An arginine projects from a helix in the middle of the binding site on this target, a head-tail connector protein from Halomonas. The binder was an antibody Fv, numbered here sequentially along each chain. Nothing was tested at the bench, so all structures and effects on binding are model predictions.

Target sequence: MLDLEIIKQQCRIEPDESDEDQLLETYSNAARRYVENYTDRSLFETPEAALLSGAESPLVLDDDITTAMLVYIAYRFEDRQGEKPLPPAVNEILWPYRRLGV

Starting Fv: VH: EVQLQQSGAELVKPGASVKLSCTASGFTFTDYFMHWVKQRPEQGLEWIGRINPGNGNTKYDPKFQGKATITADTSSNSAYLQLSSLTSEDTAVYYCSRENDILFLDYWGQGTLVTVSA VL: DIQMTQSPSSLSASLGGKVTITCKASQDVYGLLAWYQHKPGKGPRLLIHYASILRPGIPSRFSGSGSGRDYSFSISNLEPEDIATYYCLQVDSGLTFGGGTKLEIK

Binder residues are labelled heavy or light, and all others belong to the target. At the start, that arginine, Arg33, lay against heavy Leu103 and hydrogen-bonded to the backbone of light Val91 and light Asp92. The light chain also reached Thr26, Tyr27 and the loop at Arg80 and Gln81, while the heavy chain met Asn37, Asp40 and Arg76. Each variant was made from the best design so far, the incumbent, and compared with it.

Heavy N57L with light Y50I scored below the starting design. Heavy position 57 traded a hydrogen bond to Asp40 for contact with Val102. Light Ile50 still met Thr26 and Tyr27, but lacked the tyrosine's contact with Ala30 and bond to Tyr72. Losing two polar partners may have outweighed the new nonpolar contact.

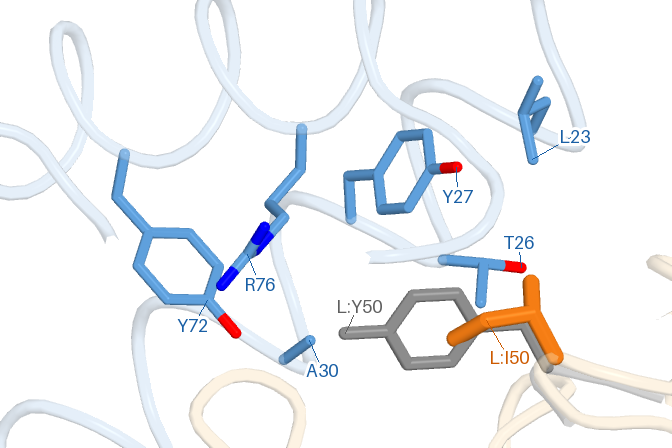
Light Y50I near Thr26, Tyr27 and Tyr72, with the old side chain gray, the new one orange and target residues blue. Dashes in these pictures mark polar contacts in a single prediction; the text goes by what most predictions agree on, which may be fewer bonds.

Heavy N55Y with heavy K59P was predicted to improve binding and became the incumbent. Heavy Asn55 had had no lasting partner, whereas the tyrosine lay against Arg98 and Val102 and bonded to the backbone of Arg99. The proline gave up only a faint contact with Asp40. The ring's longer reach plausibly helped, though neither mutation was tried alone.

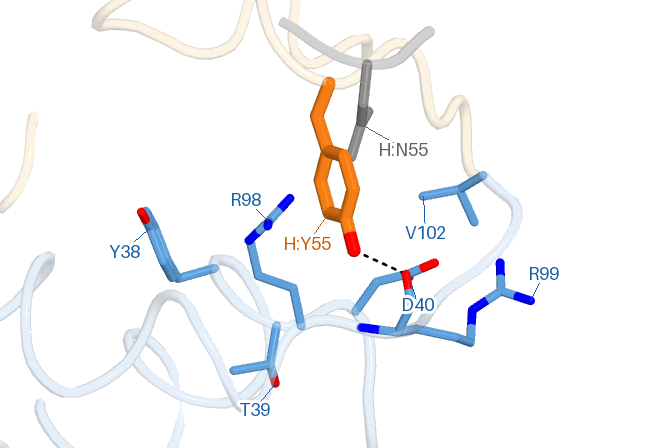
Heavy N55Y beside Arg98, Arg99 and Val102.

The calculation favored light Y50T with light I53Y, and both were carried forward. Light Thr50 gave up the ring's contacts with Thr26, Tyr27 and Ala30 but hydrogen-bonded to Arg76. Light Tyr53 kept the isoleucine's contact with Arg80 and added a bond to Tyr27. Moving the aromatic ring along CDR-L2 apparently found both hydroxyls a partner.

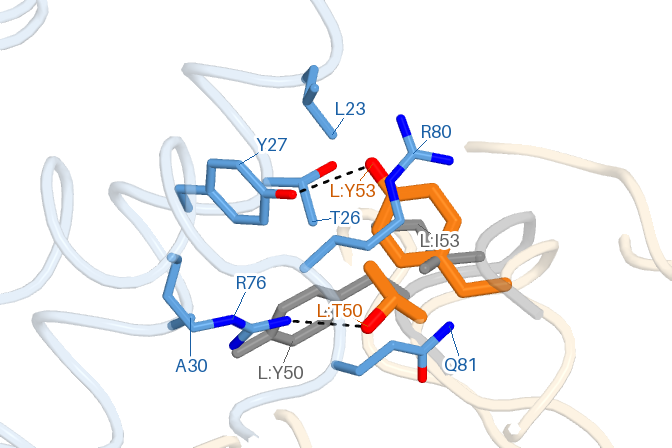
Light Y50T and I53Y with Tyr27, Arg76 and Arg80.

Light L32P with light L54Y scored far below the incumbent, and the model could not place this variant reliably. Light Leu32 had covered Thr26, Asn29 and Ala30, and the backbone of light Leu54 had bonded to Gln81. Proline may have distorted CDR-L1, but there were no dependable new contacts to show it.

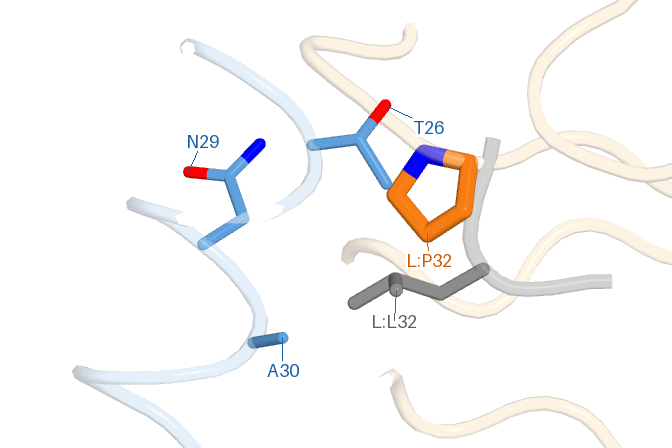
Light L32P opposite Thr26, Asn29 and Ala30.

Heavy R50W with light P56N came out about level and was not kept. The tryptophan still touched Asn37, shedding both a hydrogen bond to it and a positive charge close to Arg33. Light Asn56 stayed against Gln81 and added a bond to Glu83, while light Tyr53 lost its bond to Tyr27. Gains and losses may have cancelled.

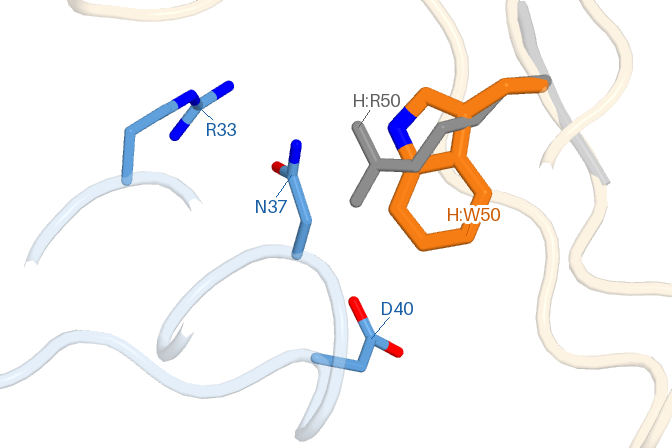
Heavy R50W near Arg33 and Asn37.

Heavy Y55V with heavy D101Q left predicted binding much as it was, and the incumbent stayed. The valine only grazed Trp95 and Arg98, where the tyrosine had by now been resting on Arg98 and bonding to the backbone of Tyr38. Heavy Gln101 kept a main-chain bond to Tyr72 and contact with Tyr75 and Leu86, but lost the bond to the Leu86 backbone. Neither original side chain seemed indispensable.

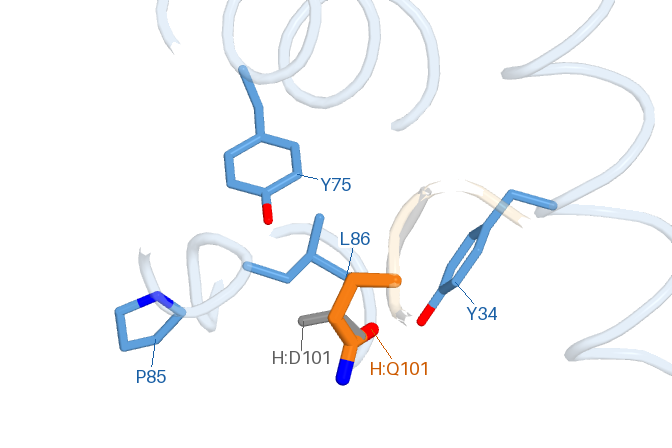
Heavy D101Q beside Tyr75 and Leu86.

Heavy R50K with heavy L103E was strongly disfavored. The lysine preserved the bond to Asn37 and the charge near Arg33. In CDR-H3, heavy Leu103 had nestled against Ala30, Arg33 and Tyr34; the glutamate lost Ala30 and bonded to Tyr72 and the Tyr34 backbone. Those bonds probably could not repay the cost of stripping water from a carboxylate.

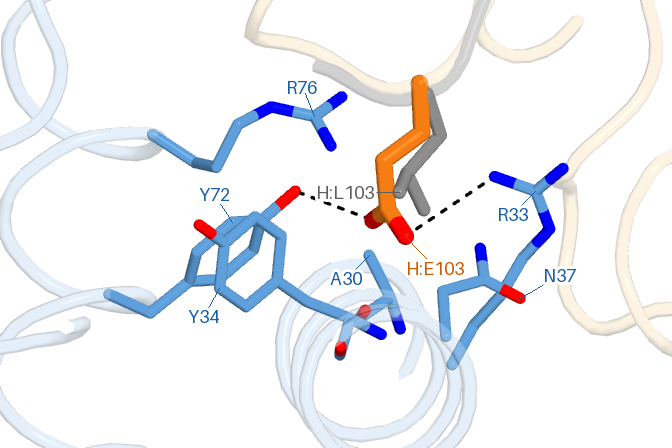
Heavy L103E among Ala30, Arg33, Tyr34 and Tyr72.

Heavy D101A with light Y30N scored about the same as the incumbent and was dropped. The alanine retained the main-chain bond to Tyr72 and contact with Tyr75, but lost Leu86. Light Asn30 still met Asn29, without the backbone bond to Thr26. This again suggested that heavy position 101 did not need its charge.

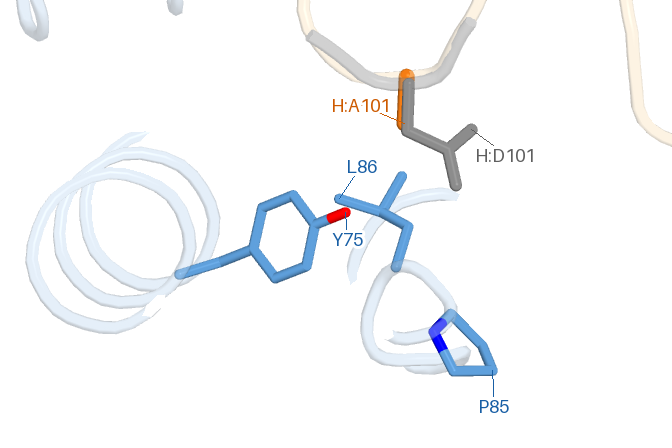
Heavy D101A near Tyr75 and Leu86.

Heavy L103F with light D92S was predicted to impair binding severely. The phenylalanine kept the leucine's partners and added Tyr72, but heavy Glu99 lost its bond to Asn37 and heavy Ile102 its backbone bond to Arg76, hinting at crowding. Light Ser92 also forfeited a salt bridge and a backbone bond to Arg32, so either mutation could have been responsible.

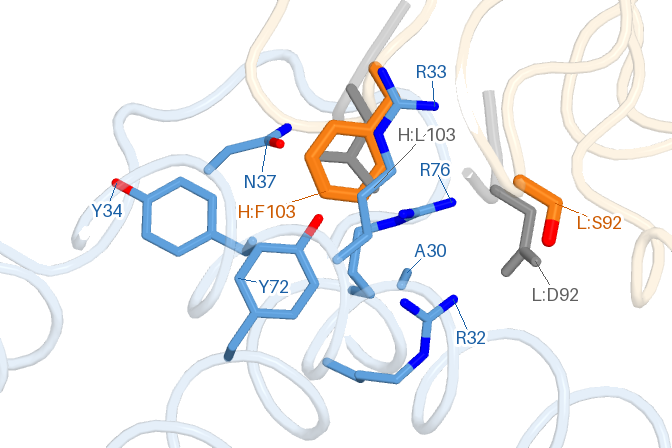
Heavy L103F and light D92S with Arg32, Arg33, Tyr34 and Tyr72.

The calculation disfavored light G31D with light Y53T. The aspartate, like the glycine before it, hardly engaged the target. Light Thr53 lost the bond to Tyr27 and the contact with Arg80 and merely brushed Gln81, presumably being too short to span the gap.

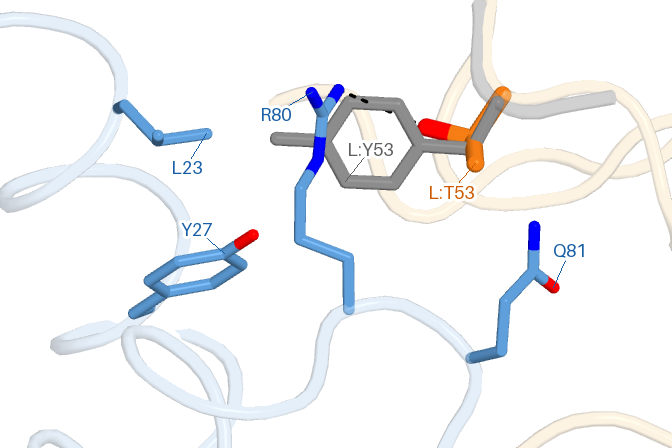
Light Y53T near Tyr27, Arg80 and Gln81.

Heavy L103R with light T50S scored far below the incumbent and yielded no trustworthy complex. Serine keeps a hydroxyl like the one light Thr50 had offered Arg76. The arginine seemed the likelier problem, since it put a long, positive side chain where leucine had touched Arg33.

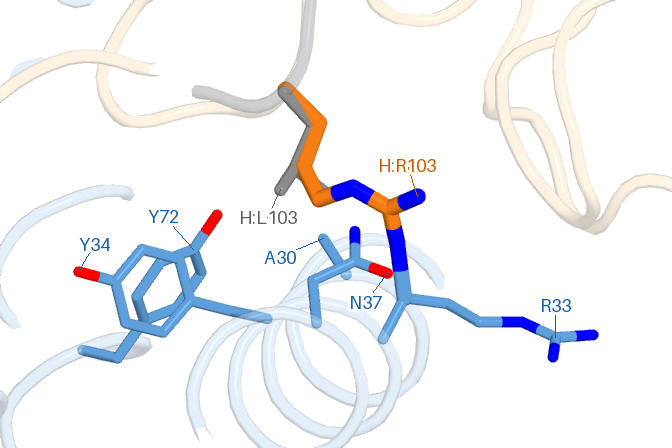
Heavy L103R facing Ala30, Arg33 and Tyr34.

Heavy F33M with heavy I102L made little difference to predicted binding and was not retained. Methionine took over the contact with Asn37. Leucine kept the backbone bond to Arg76, lay against Arg76 and Gln81 as before, and added Gly82. Both positions appeared to accept a similar nonpolar side chain.

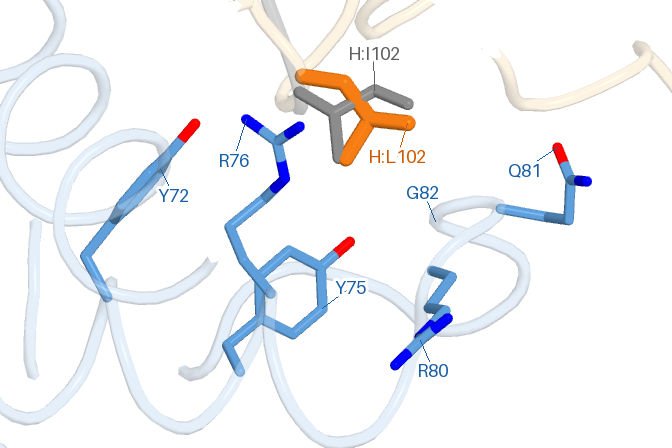
Heavy I102L beside Arg76, Gln81 and Gly82.

Light Y53S with light R55L was predicted to impair binding. The serine bonded to the Arg80 backbone, but lost the ring's packing there and the link to Tyr27. The leucine gave up a marginal contact with Gln81, and heavy Ile102 lost its bond to Arg76. A small polar group again looked a poor substitute at light position 53.

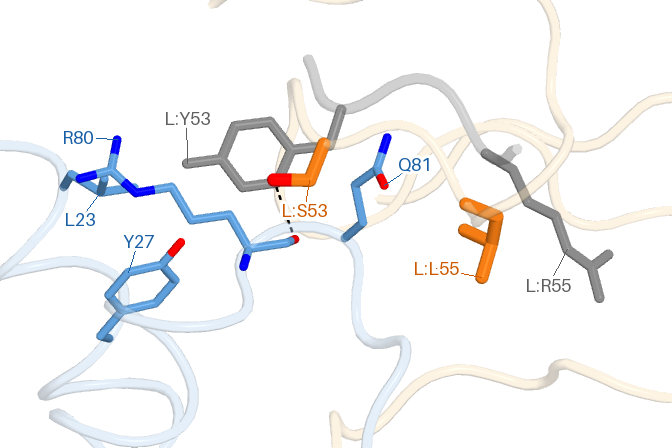
Light Y53S and R55L with Tyr27, Arg80 and Gln81.

Heavy E99Y with light Y53N was heavily disfavored. Heavy Tyr99 lost the glutamate's bond to Asn37 and only skimmed that residue and Arg33, while the contacts of heavy Asp101 were rearranged. Light Asn53 scarcely reached Leu23 and Tyr27. Disturbing CDR-H3 may have compounded the loss of the light-chain ring.

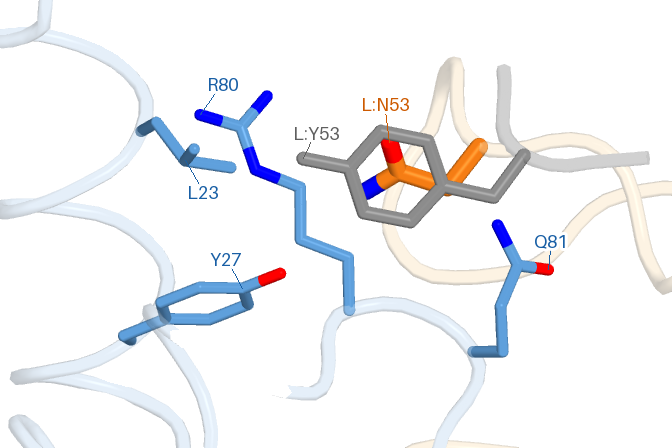
Light Y53N near Leu23, Tyr27 and Arg80.

Heavy Y55W with light G94N scored level with the incumbent, which stayed. The tryptophan gave up the bond to the Tyr38 backbone and spread over Thr39, Asp40, Arg98, Arg99 and Val102. Light Asn94 made a backbone bond to Arg33, which the glycine had only brushed. Why the added contacts brought no gain was unclear.

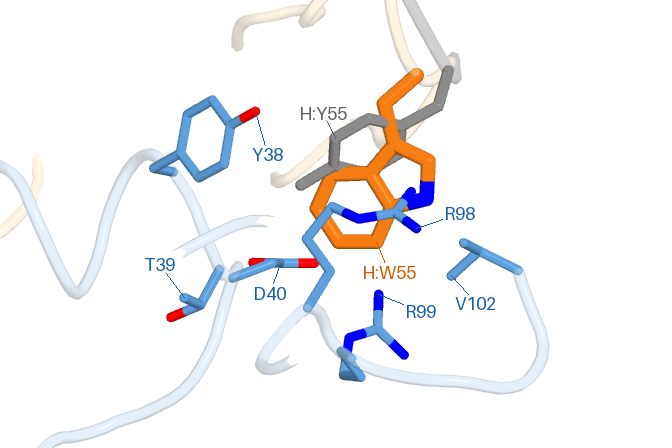
Heavy Y55W with Thr39, Asp40, Arg98 and Val102.

Light D92N with light L95E was predicted to improve binding and became the incumbent. Light Asn92 replaced the salt bridge to Arg32 with a neutral hydrogen bond and kept its backbone bond. Light Glu95 formed a salt bridge with Arg33, which the leucine had hardly reached, and the backbone of light Gly94 bonded there too. Shifting the negative charge along CDR-L3 may have helped offset heavy Arg50, which sat close to Arg33.

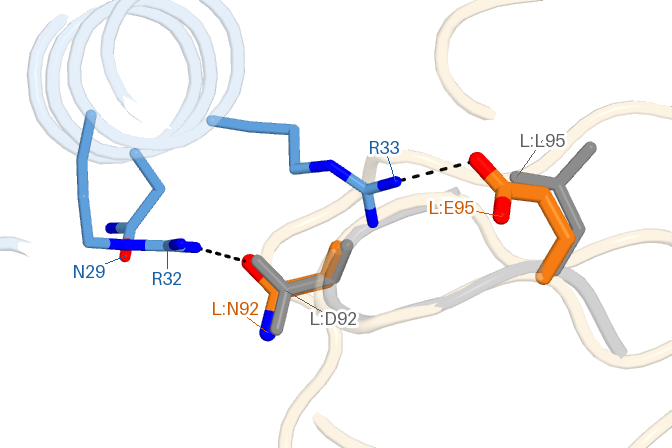
Light D92N and L95E facing Arg32 and Arg33.

Heavy Y55E with heavy L103W scored far below the new incumbent. The glutamate formed a salt bridge with Arg98 but lost Tyr38 and Val102. The tryptophan abandoned Ala30, Arg33 and Tyr34 for a bond to the Gln81 backbone, and heavy Asp101 lost Tyr75 and Leu86. Since heavy position 55 had tolerated other changes, the bulk at heavy 103 was the likelier cause.

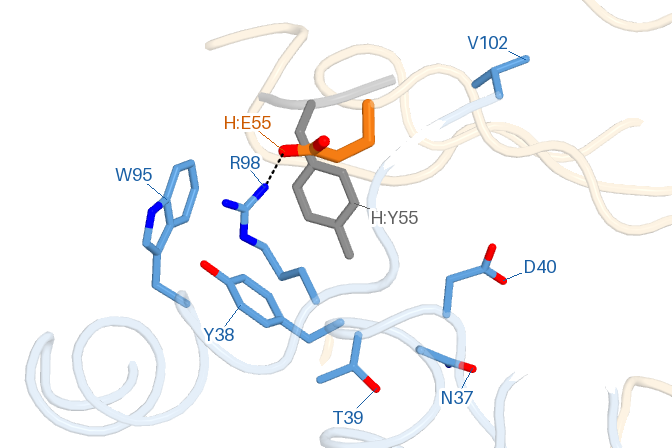
Heavy Y55E near Tyr38, Arg98 and Val102.

The best design carried heavy N55Y and K59P with light Y50T, I53Y, D92N and L95E. It scored far above the start, with a confidently modelled interface.

Final Fv: VH: EVQLQQSGAELVKPGASVKLSCTASGFTFTDYFMHWVKQRPEQGLEWIGRINPGYGNTPYDPKFQGKATITADTSSNSAYLQLSSLTSEDTAVYYCSRENDILFLDYWGQGTLVTVSA VL: DIQMTQSPSSLSASLGGKVTITCKASQDVYGLLAWYQHKPGKGPRLLIHTASYLRPGIPSRFSGSGSGRDYSFSISNLEPEDIATYYCLQVNSGETFGGGTKLEIK

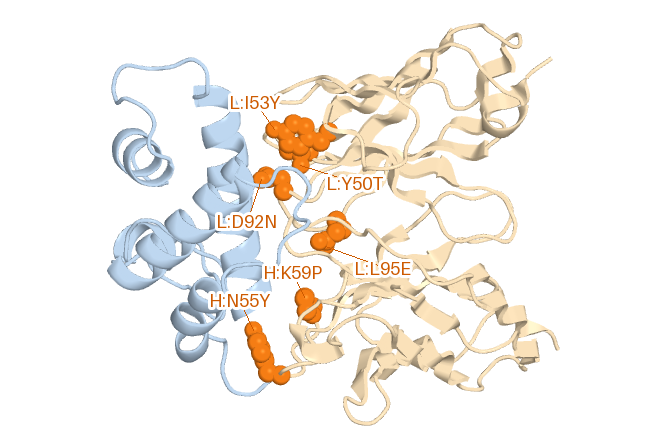
The final complex, with the target pale blue, the binder pale orange and side chains that differ from the start as orange spheres.

For this target, the predictions favored leucine at heavy 103, fitted against Ala30, Arg33 and Tyr34. Every variant with a charged or aromatic residue there fared far worse, although each carried a second mutation. They also favored tyrosine at light 53, spanning Tyr27 and Arg80, alongside threonine at light 50 to bond with Arg76. Around the arginines, the preferred combination was an acid at light 95 for Arg33 and a hydrogen-bonding side chain at light 92 for Arg32.

Heavy 55 did well with an uncharged side chain near Arg98, and heavy 33, 101 and 102 tolerated the substitutions tried. The calculations argued against short polar residues at light 53 and, less certainly, against proline at light 32 or giving up the bond from heavy Glu99 to Asn37.